# Mutating a nanobody against a Cyanovirin-N domain-containing protein

The target is a Cyanovirin-N domain-containing protein from Pleosporaceae.

Target sequence: MHLPTPISTLLLLATSTLAYDSISFTTWNCTDCSPVPGTFCSVNTRSQLPPNLCIPMWNGSTYIRTFDATIPSCQVNLYLEDDCTGAAEVHRENGGRCETKGPTNSFQITC

Starting nanobody, numbered sequentially along the chain: QVQLVESGGGLVQPGRSLRLSCAASGYTVSTYAHAWYRQAPGKQRELVASIFTSGRTNYADSVKGRFTISRDNGKNTVYLQMNSLKPEDTAVYYCNVDFDSYWGQGTQVTVSS

Backbone model:
């Protein structure tokens, strides 16, 4: 009865989810992030990626949800260039509310 | 049809080197950025290195100074030179041209003392 590990479990979960500060996001090719029954909605998830590391991608999806920021200053920076140069389109955690996004050829998480 | 095929993995002792190759077909390597990722058992896939169309590169902190990404446009191939290998580099290594799609099958790298 002694030495329950709820605190250890919580610390373990916090440690495993907080190896570094980050934010998660999904991109959606279905309107308003809403799957239509009987059709396919392509969803791509990015989570637990390190900050300050430019990741190239081809993404023509027009919708994004951001969630699970480890601290409020974390943001997703989307770029038209493939090397995270130029103006960033910034998305901050909003509890996974669906937002529009522009064309993206790279992204970088900053906190 | 876009296809990426990784090769060059294997079992090596710590401190040794390997060179991974990613042969691309269906597109021209020089026109897109590429990345190498790795995934160890029970862990999330992580970015290792990127090479951008400009030729600029970036690296995860855990490999910076030891690994080098490069490309040979004549062979339509992207490389990862891995020096000073450590047991924590043990993973399946994947080549990628689009984070959301177009992944290779992976090549296993095992660094064992």
């Amino acid at each position: 009865m002694h030495l329950p590990t709820p605190i250890s479990t919580l610390l373990l979960l916090a440690t495993s989810t907080l190896a570094y500060d980050s934010i998660s996001f999904t991109t959606w090719n279905c309107t308003d992030c809403s799957p239509v029954p009987g059709t396919f909605c392509s969803v791509n998830t990015r989570s637990q990626l390190p900050p300050n590391l430019c990741i190239p991608m081809w993404n023509g999806s027009t919708y994004i949800r951001t969630f699970d920021a480890t601290i409020p200053s974390c943001q997703v920076n989307l770029y038209l260039e493939d090397d995270c140069t130029g103006a960033a389109e910034v998305h901050r955690e909003n509890g996974g509310r669906c937002e529009t996004k522009g064309p993206t050829n790279s992204f970088q998480i900053t906190c | 049809q876009v296809q990426l095929v990784e090769s060059g993995g294997g079992l090596v002792q710590p401190g040794r080197s390997l060179r991974l190759s990613c042969a691309a077909s269906g597109y021209t390597v020089s026109t897109y950025a590429h990345a190498w990722y790795r995934q160890a058992p029970g862990k999330q896939r992580e970015l290792v290195a990127s090479i951008f169309t400009s030729g600029r590169t970036n690296y995860a902190d855990s490999v910076k100074g030891r690994f080098t990404i490069s490309r040979d446009n004549g062979k339509n191939t992207v490389y990862l030179q891995m020096n000073s290998l450590k047991p924590e580099d043990t993973a399946v290594y994947y080549c990628n041209v689009d984070f959301d799609s177009y992944w290779g099958q992976g090549t296993q790298v095992t660094v064992s003392s």

None of these binders has been made or tested, and all structures and binding effects are predictions.

## F52A/R56G

With F52A/R56G in place, the binder is predicted to bind far worse than the starting design. In CDR2, F52 lies against target C54, P56, D82 and D83, while R56 forms a salt bridge with target D83. The mutant has no reliable pose, plausibly because it gives up both a broad ring and a complementary charge. We keep the starting design.

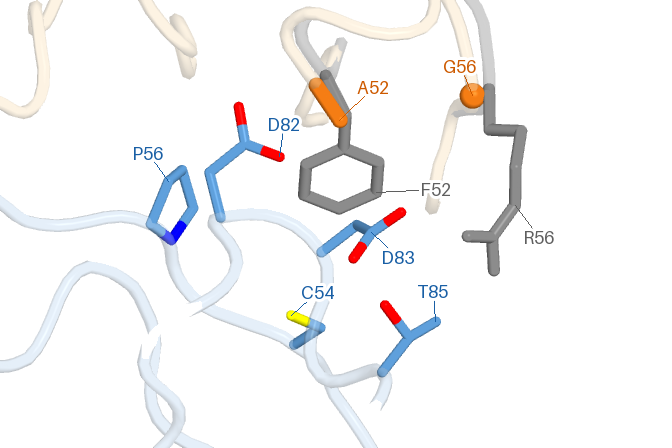
F52A/R56G laid onto the starting pose near target C54, P56, D82 and D83, with old side chains gray, new ones orange and target residues blue. In every panel, a dashed line is a polar contact in that particular model; a bond that most other predictions lack is treated as absent in the text.

## Y32F/R56H

In the Y32F/R56H mutant, the predicted interaction is greatly weakened. Y32 in CDR1 rests on target W58, and phenylalanine keeps its ring while dropping the hydroxyl. Histidine is shorter than R56 and mostly uncharged, so the salt bridge to target D83 is the likelier casualty. The pose is too uncertain to confirm this.

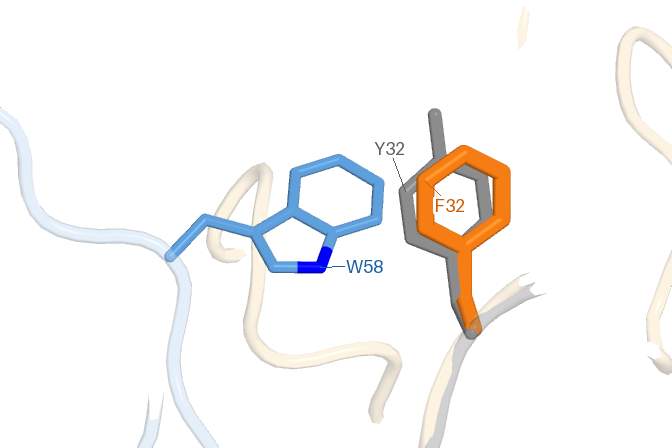
Y32F beside target W58, overlaid on the starting pose.

## A33Y/F52H

Against the starting design, A33Y/F52H is computed to bind far more weakly. A33 in CDR1 and F52 in CDR2 both touch target P56 and D82. Tyrosine may crowd a space that suits a methyl group, while histidine offers a smaller, more polar ring than phenylalanine. No dependable placement emerges to tell these effects apart.

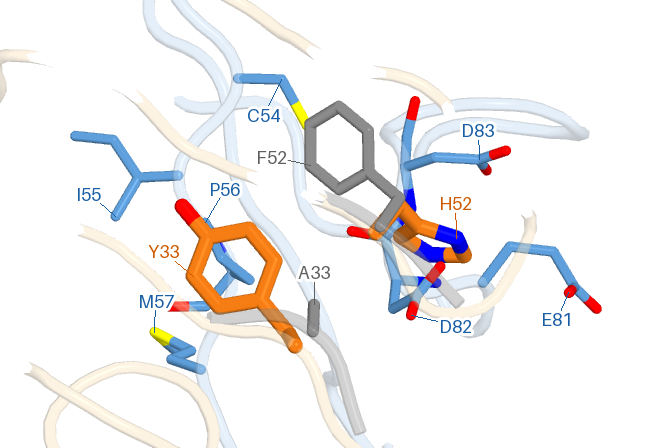
A33Y/F52H on the starting pose, near target C54, P56, D82 and D83.

## N58Y/D100T

The expected consequence of N58Y/D100T is weaker binding, though the drop is smaller than for the preceding mutants. N58 in CDR2 hydrogen-bonds to the backbone of target C54. D100 in CDR3 touches target N44 and forms a salt bridge with target R46. The new pose is uncertain, but tyrosine has a very different reach from asparagine, and threonine lacks aspartate's charge.

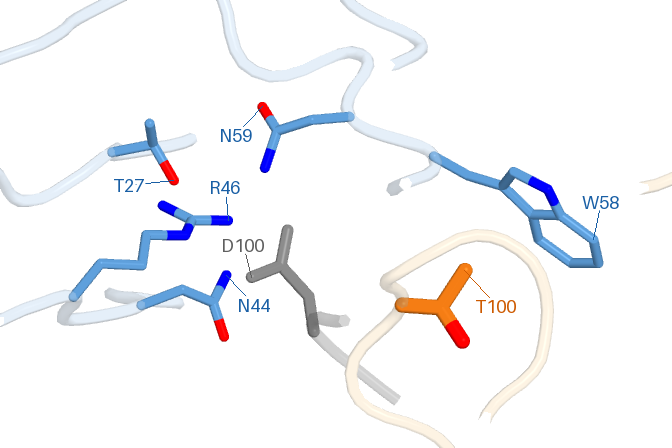
D100T superimposed on the starting pose, with target N44 and R46.

## R56M/F99Y

For R56M/F99Y, the predicted verdict is a large loss. Methionine keeps much of R56's length but cannot form a salt bridge with target D83. F99 in CDR3 nestles against target R46, I55 and M57, and tyrosine adds a hydroxyl to that ring. With no trustworthy pose, neither mutation can be singled out.

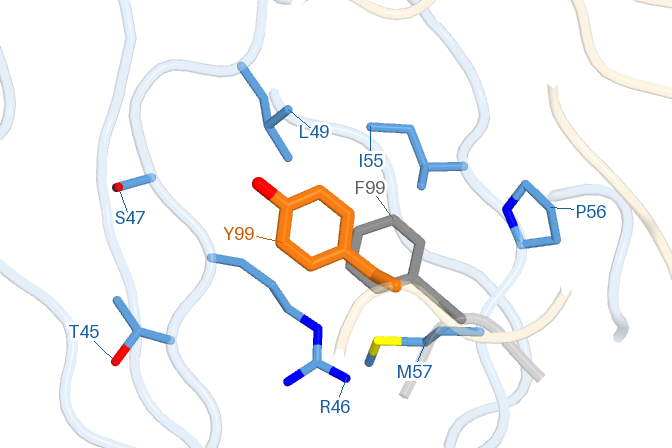
F99Y among target R46, I55 and M57.

## F52H/F99W

With F52H/F99W in place, the binder is expected to bind much worse. Both phenylalanines cover largely nonpolar surface, F52 at target C54 and P56, and F99 at target I55 and M57. The mutant's position on the target is unresolved, but the result suggests that keeping an aromatic ring is not enough when its size and polarity change.

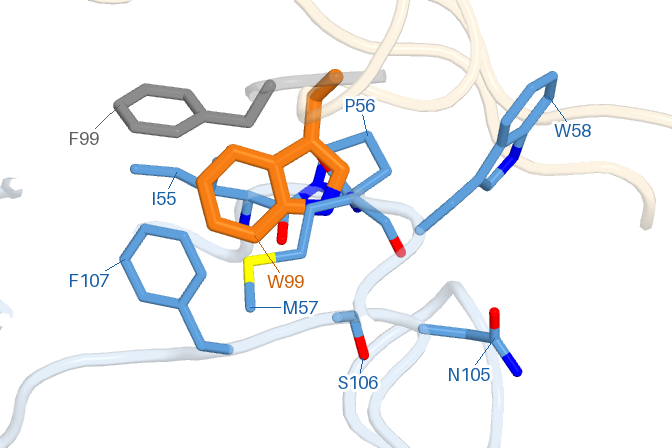
F99W laid onto the starting pose near target I55, P56, M57 and W58.

## T53Q/Y59L

In the T53Q/Y59L mutant, the modelled interaction is much weaker. T53 in CDR2 sits against target D82 and hydrogen-bonds to it through both backbone and side chain. Glutamine can also donate hydrogen bonds, but may be too long for this close arrangement. Y59, also in CDR2, only grazes target L53. The prediction does not settle where either replacement lies.

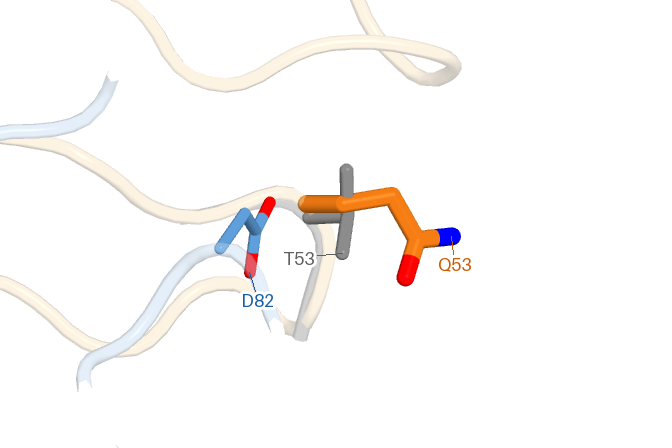
T53Q beside target D82, overlaid on the starting pose.

## F52R/F99M

Compared with the starting design, F52R/F99M is predicted to be a far weaker binder. Arginine at 52 could in principle pair with target D82 or D83, but it gives up the ring covering target C54 and P56. Methionine at 99 trades another ring for a flexible chain. No convincing binding mode is found.

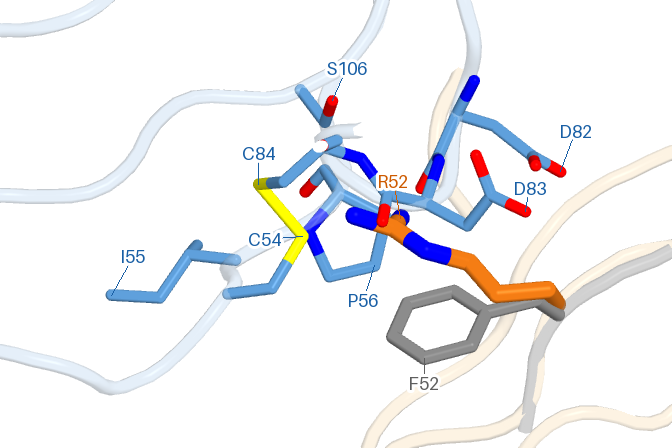
F52R on the starting pose, near target C54, P56, D82 and D83.

## Y59L/D98E

The computed consequence of Y59L/D98E is greatly weakened binding, with an unreliable pose. D98 in CDR3 leans on target W58 and hydrogen-bonds to its backbone, and glutamate's extra carbon may push the carboxylate out of position. Y59L has now appeared in two losing mutants, although the tyrosine's faint contact with target L53 explains little.

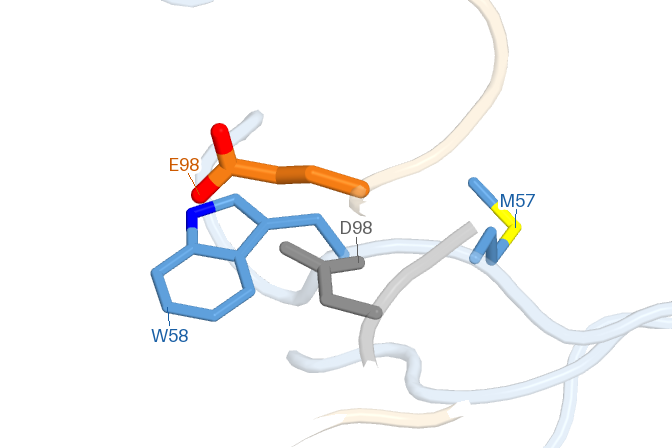
D98E next to target M57 and W58.

## N58F/D98M

For N58F/D98M, the computed verdict is a heavy loss. N58 and D98 each hydrogen-bond to the target backbone, at C54 and W58 respectively. Their nonpolar replacements are poorly equipped to do the same, which may be why the binder finds no well-defined position. The starting design remains the best design so far.

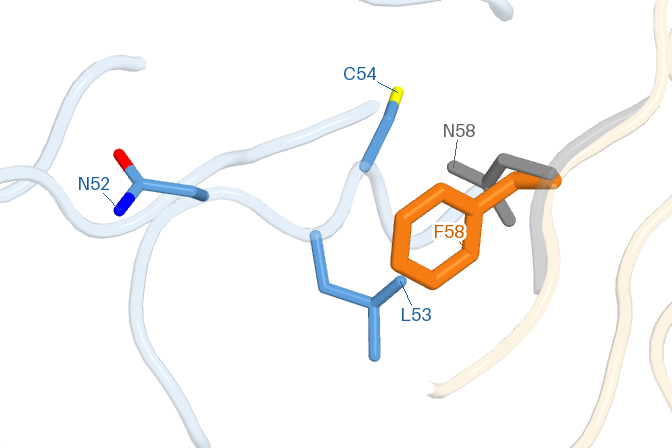
N58F superimposed on the starting pose, with target N52, L53 and C54.

## T53S/D98T

With T53S/D98T in place, the binder is predicted to bind better. S53 keeps both hydrogen bonds to target D82, giving up only threonine's packing. T98 rests on target P56 and M57, and its backbone hydrogen-bonds to that of target W58. A short, uncharged side chain may suit this nonpolar stretch better than aspartate, though the two mutations share the credit.

Neighboring contacts shift too. Framework L47 gains target I55, and F99 gains target W58 while leaving target R46. Binder Y32 and V97 lose contact with target W58. We carry both mutations forward.

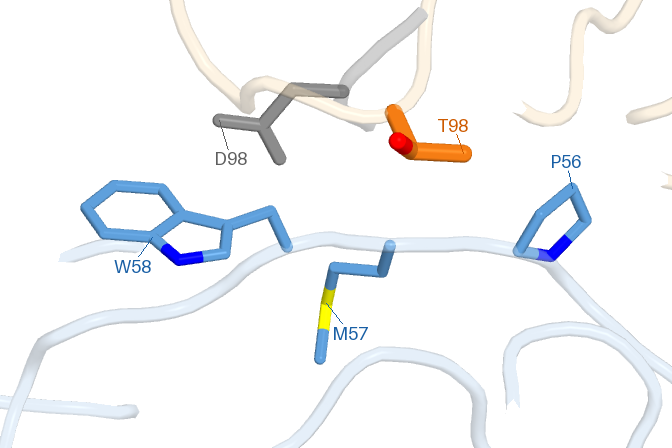
D98T alongside target P56, M57 and W58.

## F99L/S101D

In the F99L/S101D mutant, the predicted interaction is stronger than in the best design so far. Within CDR3, F99 lay against target W58, whereas L99 has no lasting contact. S101 had none either, and D101 just brushes target R46. T98 also loses its backbone hydrogen bond to target W58.

These contacts do not explain the gain, although an acid near arginine could add some attraction. Both mutations are kept.

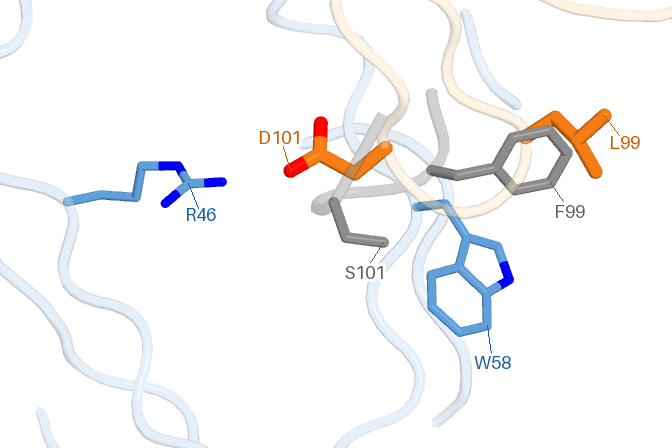
F99L/S101D with target R46 and W58.

## S54N/L99Y

Against the best design so far, S54N/L99Y is computed to bind more strongly. S54 in CDR2 hardly reaches target D83, but the longer N54 hydrogen-bonds to it. Neither leucine nor tyrosine at 99 holds a persistent target contact. The new hydrogen bond is therefore the likelier explanation, though it is not tested alone. We carry both mutations forward.

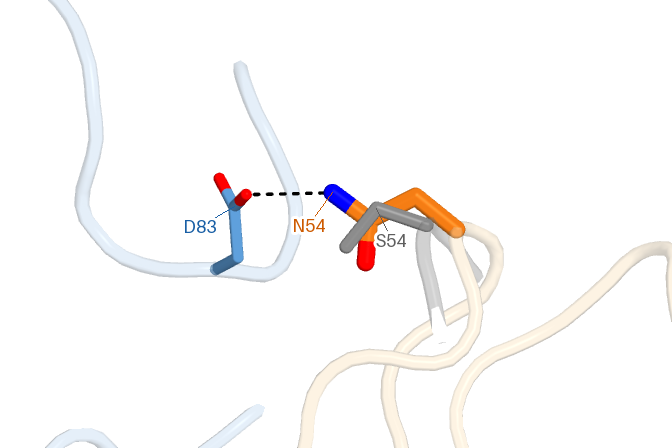
S54N beside target D83.

## R56Y/N58K

The predicted consequence of R56Y/N58K is much weaker binding than the best design so far. Tyrosine removes the charge that pairs R56 with target D83. Lysine brings a positive charge to position 58, but probably cannot both replace that salt bridge and mimic asparagine's bond to the backbone of target C54. The mutant cannot be placed reliably.

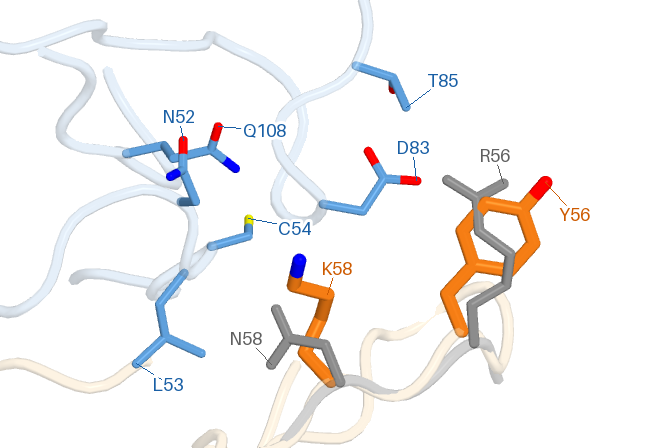
R56Y/N58K laid onto the earlier design's pose near target L53, C54 and D83.

## S50Y/Y59V

For S50Y/Y59V, the modelled verdict is a large loss against the best design so far. S50 in CDR2 sits against target P56, where there may be no room for tyrosine. Valine at 59 replaces a ring that merely skims target L53. The pose is doubtful, so crowding remains an inference.

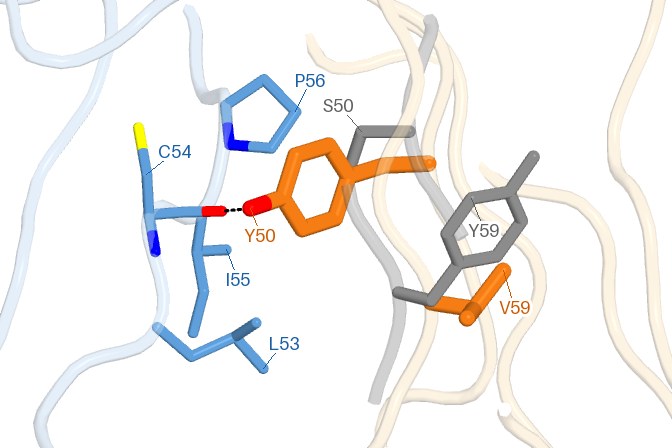
S50Y/Y59V near target L53, C54, I55 and P56.

## S53Y/T98V

With S53Y/T98V in place, the binder is expected to bind far worse than the best design so far. Tyrosine moves the hydroxyl at 53 well beyond the spot from which serine bonds to target D82. Valine keeps the shape of T98, which lies on target P56 and M57, but lacks its hydroxyl. No clear pose shows which change matters more.

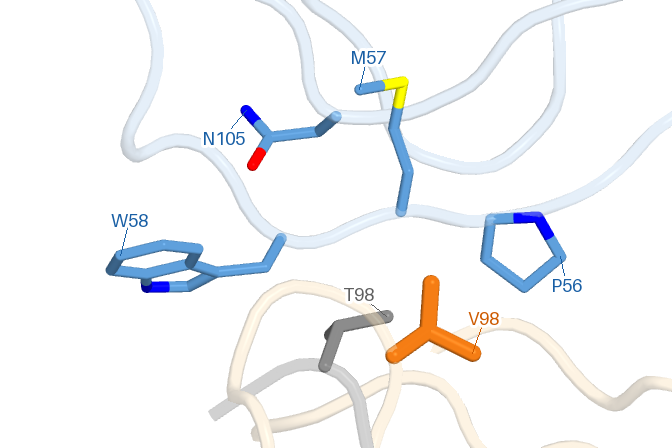
T98V on the earlier design's pose, with target P56, M57 and W58.

## S50P/Y59F

In the S50P/Y59F mutant, the predicted interaction is far weaker than in the best design so far. P50 still rests on target P56, and F59 still grazes target L53. Elsewhere, two hydrogen bonds to the target backbone disappear, from framework Q44 to target S47 and from binder N58 to target C54. Proline may distort the binder's backbone enough to displace them, though Y59F could contribute.

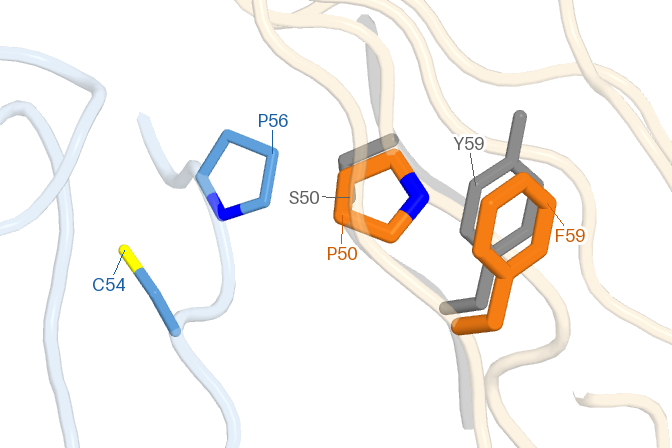
S50P/Y59F with target C54 and P56.

## The resulting design

The best design overall carries T53S/S54N/D98T/F99Y/S101D. It is predicted to bind far better than the starting nanobody, and its modelled interface is well defined.

Final sequence: QVQLVESGGGLVQPGRSLRLSCAASGYTVSTYAHAWYRQAPGKQRELVASIFSNGRTNYADSVKGRFTISRDNGKNTVYLQMNSLKPEDTAVYYCNVTYDDYWGQGTQVTVSS

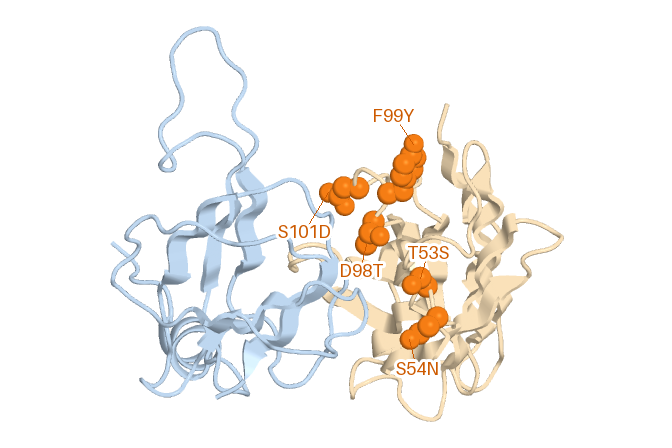
The whole final complex, with the target pale blue, the binder pale orange and side chains that differ from the start as orange spheres.

## What this target wants from a binder

The predictions favor short hydrogen-bond donors and a positive charge facing target D82 and D83. Binder S53 bonds to target D82, while N54 and R56 engage target D83. Every mutant that replaces R56, or puts a larger residue at 53, fares much worse.

Along the target stretch from L53 to W58, they favor close packing without extra bulk. Binder F52 supplies the central ring, with small A33 and S50 beside it on target P56. L47 covers target L53 and I55, and T98 covers target P56 and M57. Binder N58 and Q44 add hydrogen bonds to the backbone of target C54 and S47, respectively.

The end of CDR3 appears more adaptable. In the final model, D101 lies against target W58, while Y99 and D100 make no steady contact.

The predictions argue against replacing binder F52, R56 or N58, and against tyrosine at 33 or 50 and proline at 50. At 98, glutamate, methionine and valine appear only in losing mutants, as does every replacement of Y59, despite its slight contact. All mutations come in pairs, so these preferences are inferred from patterns across mutants.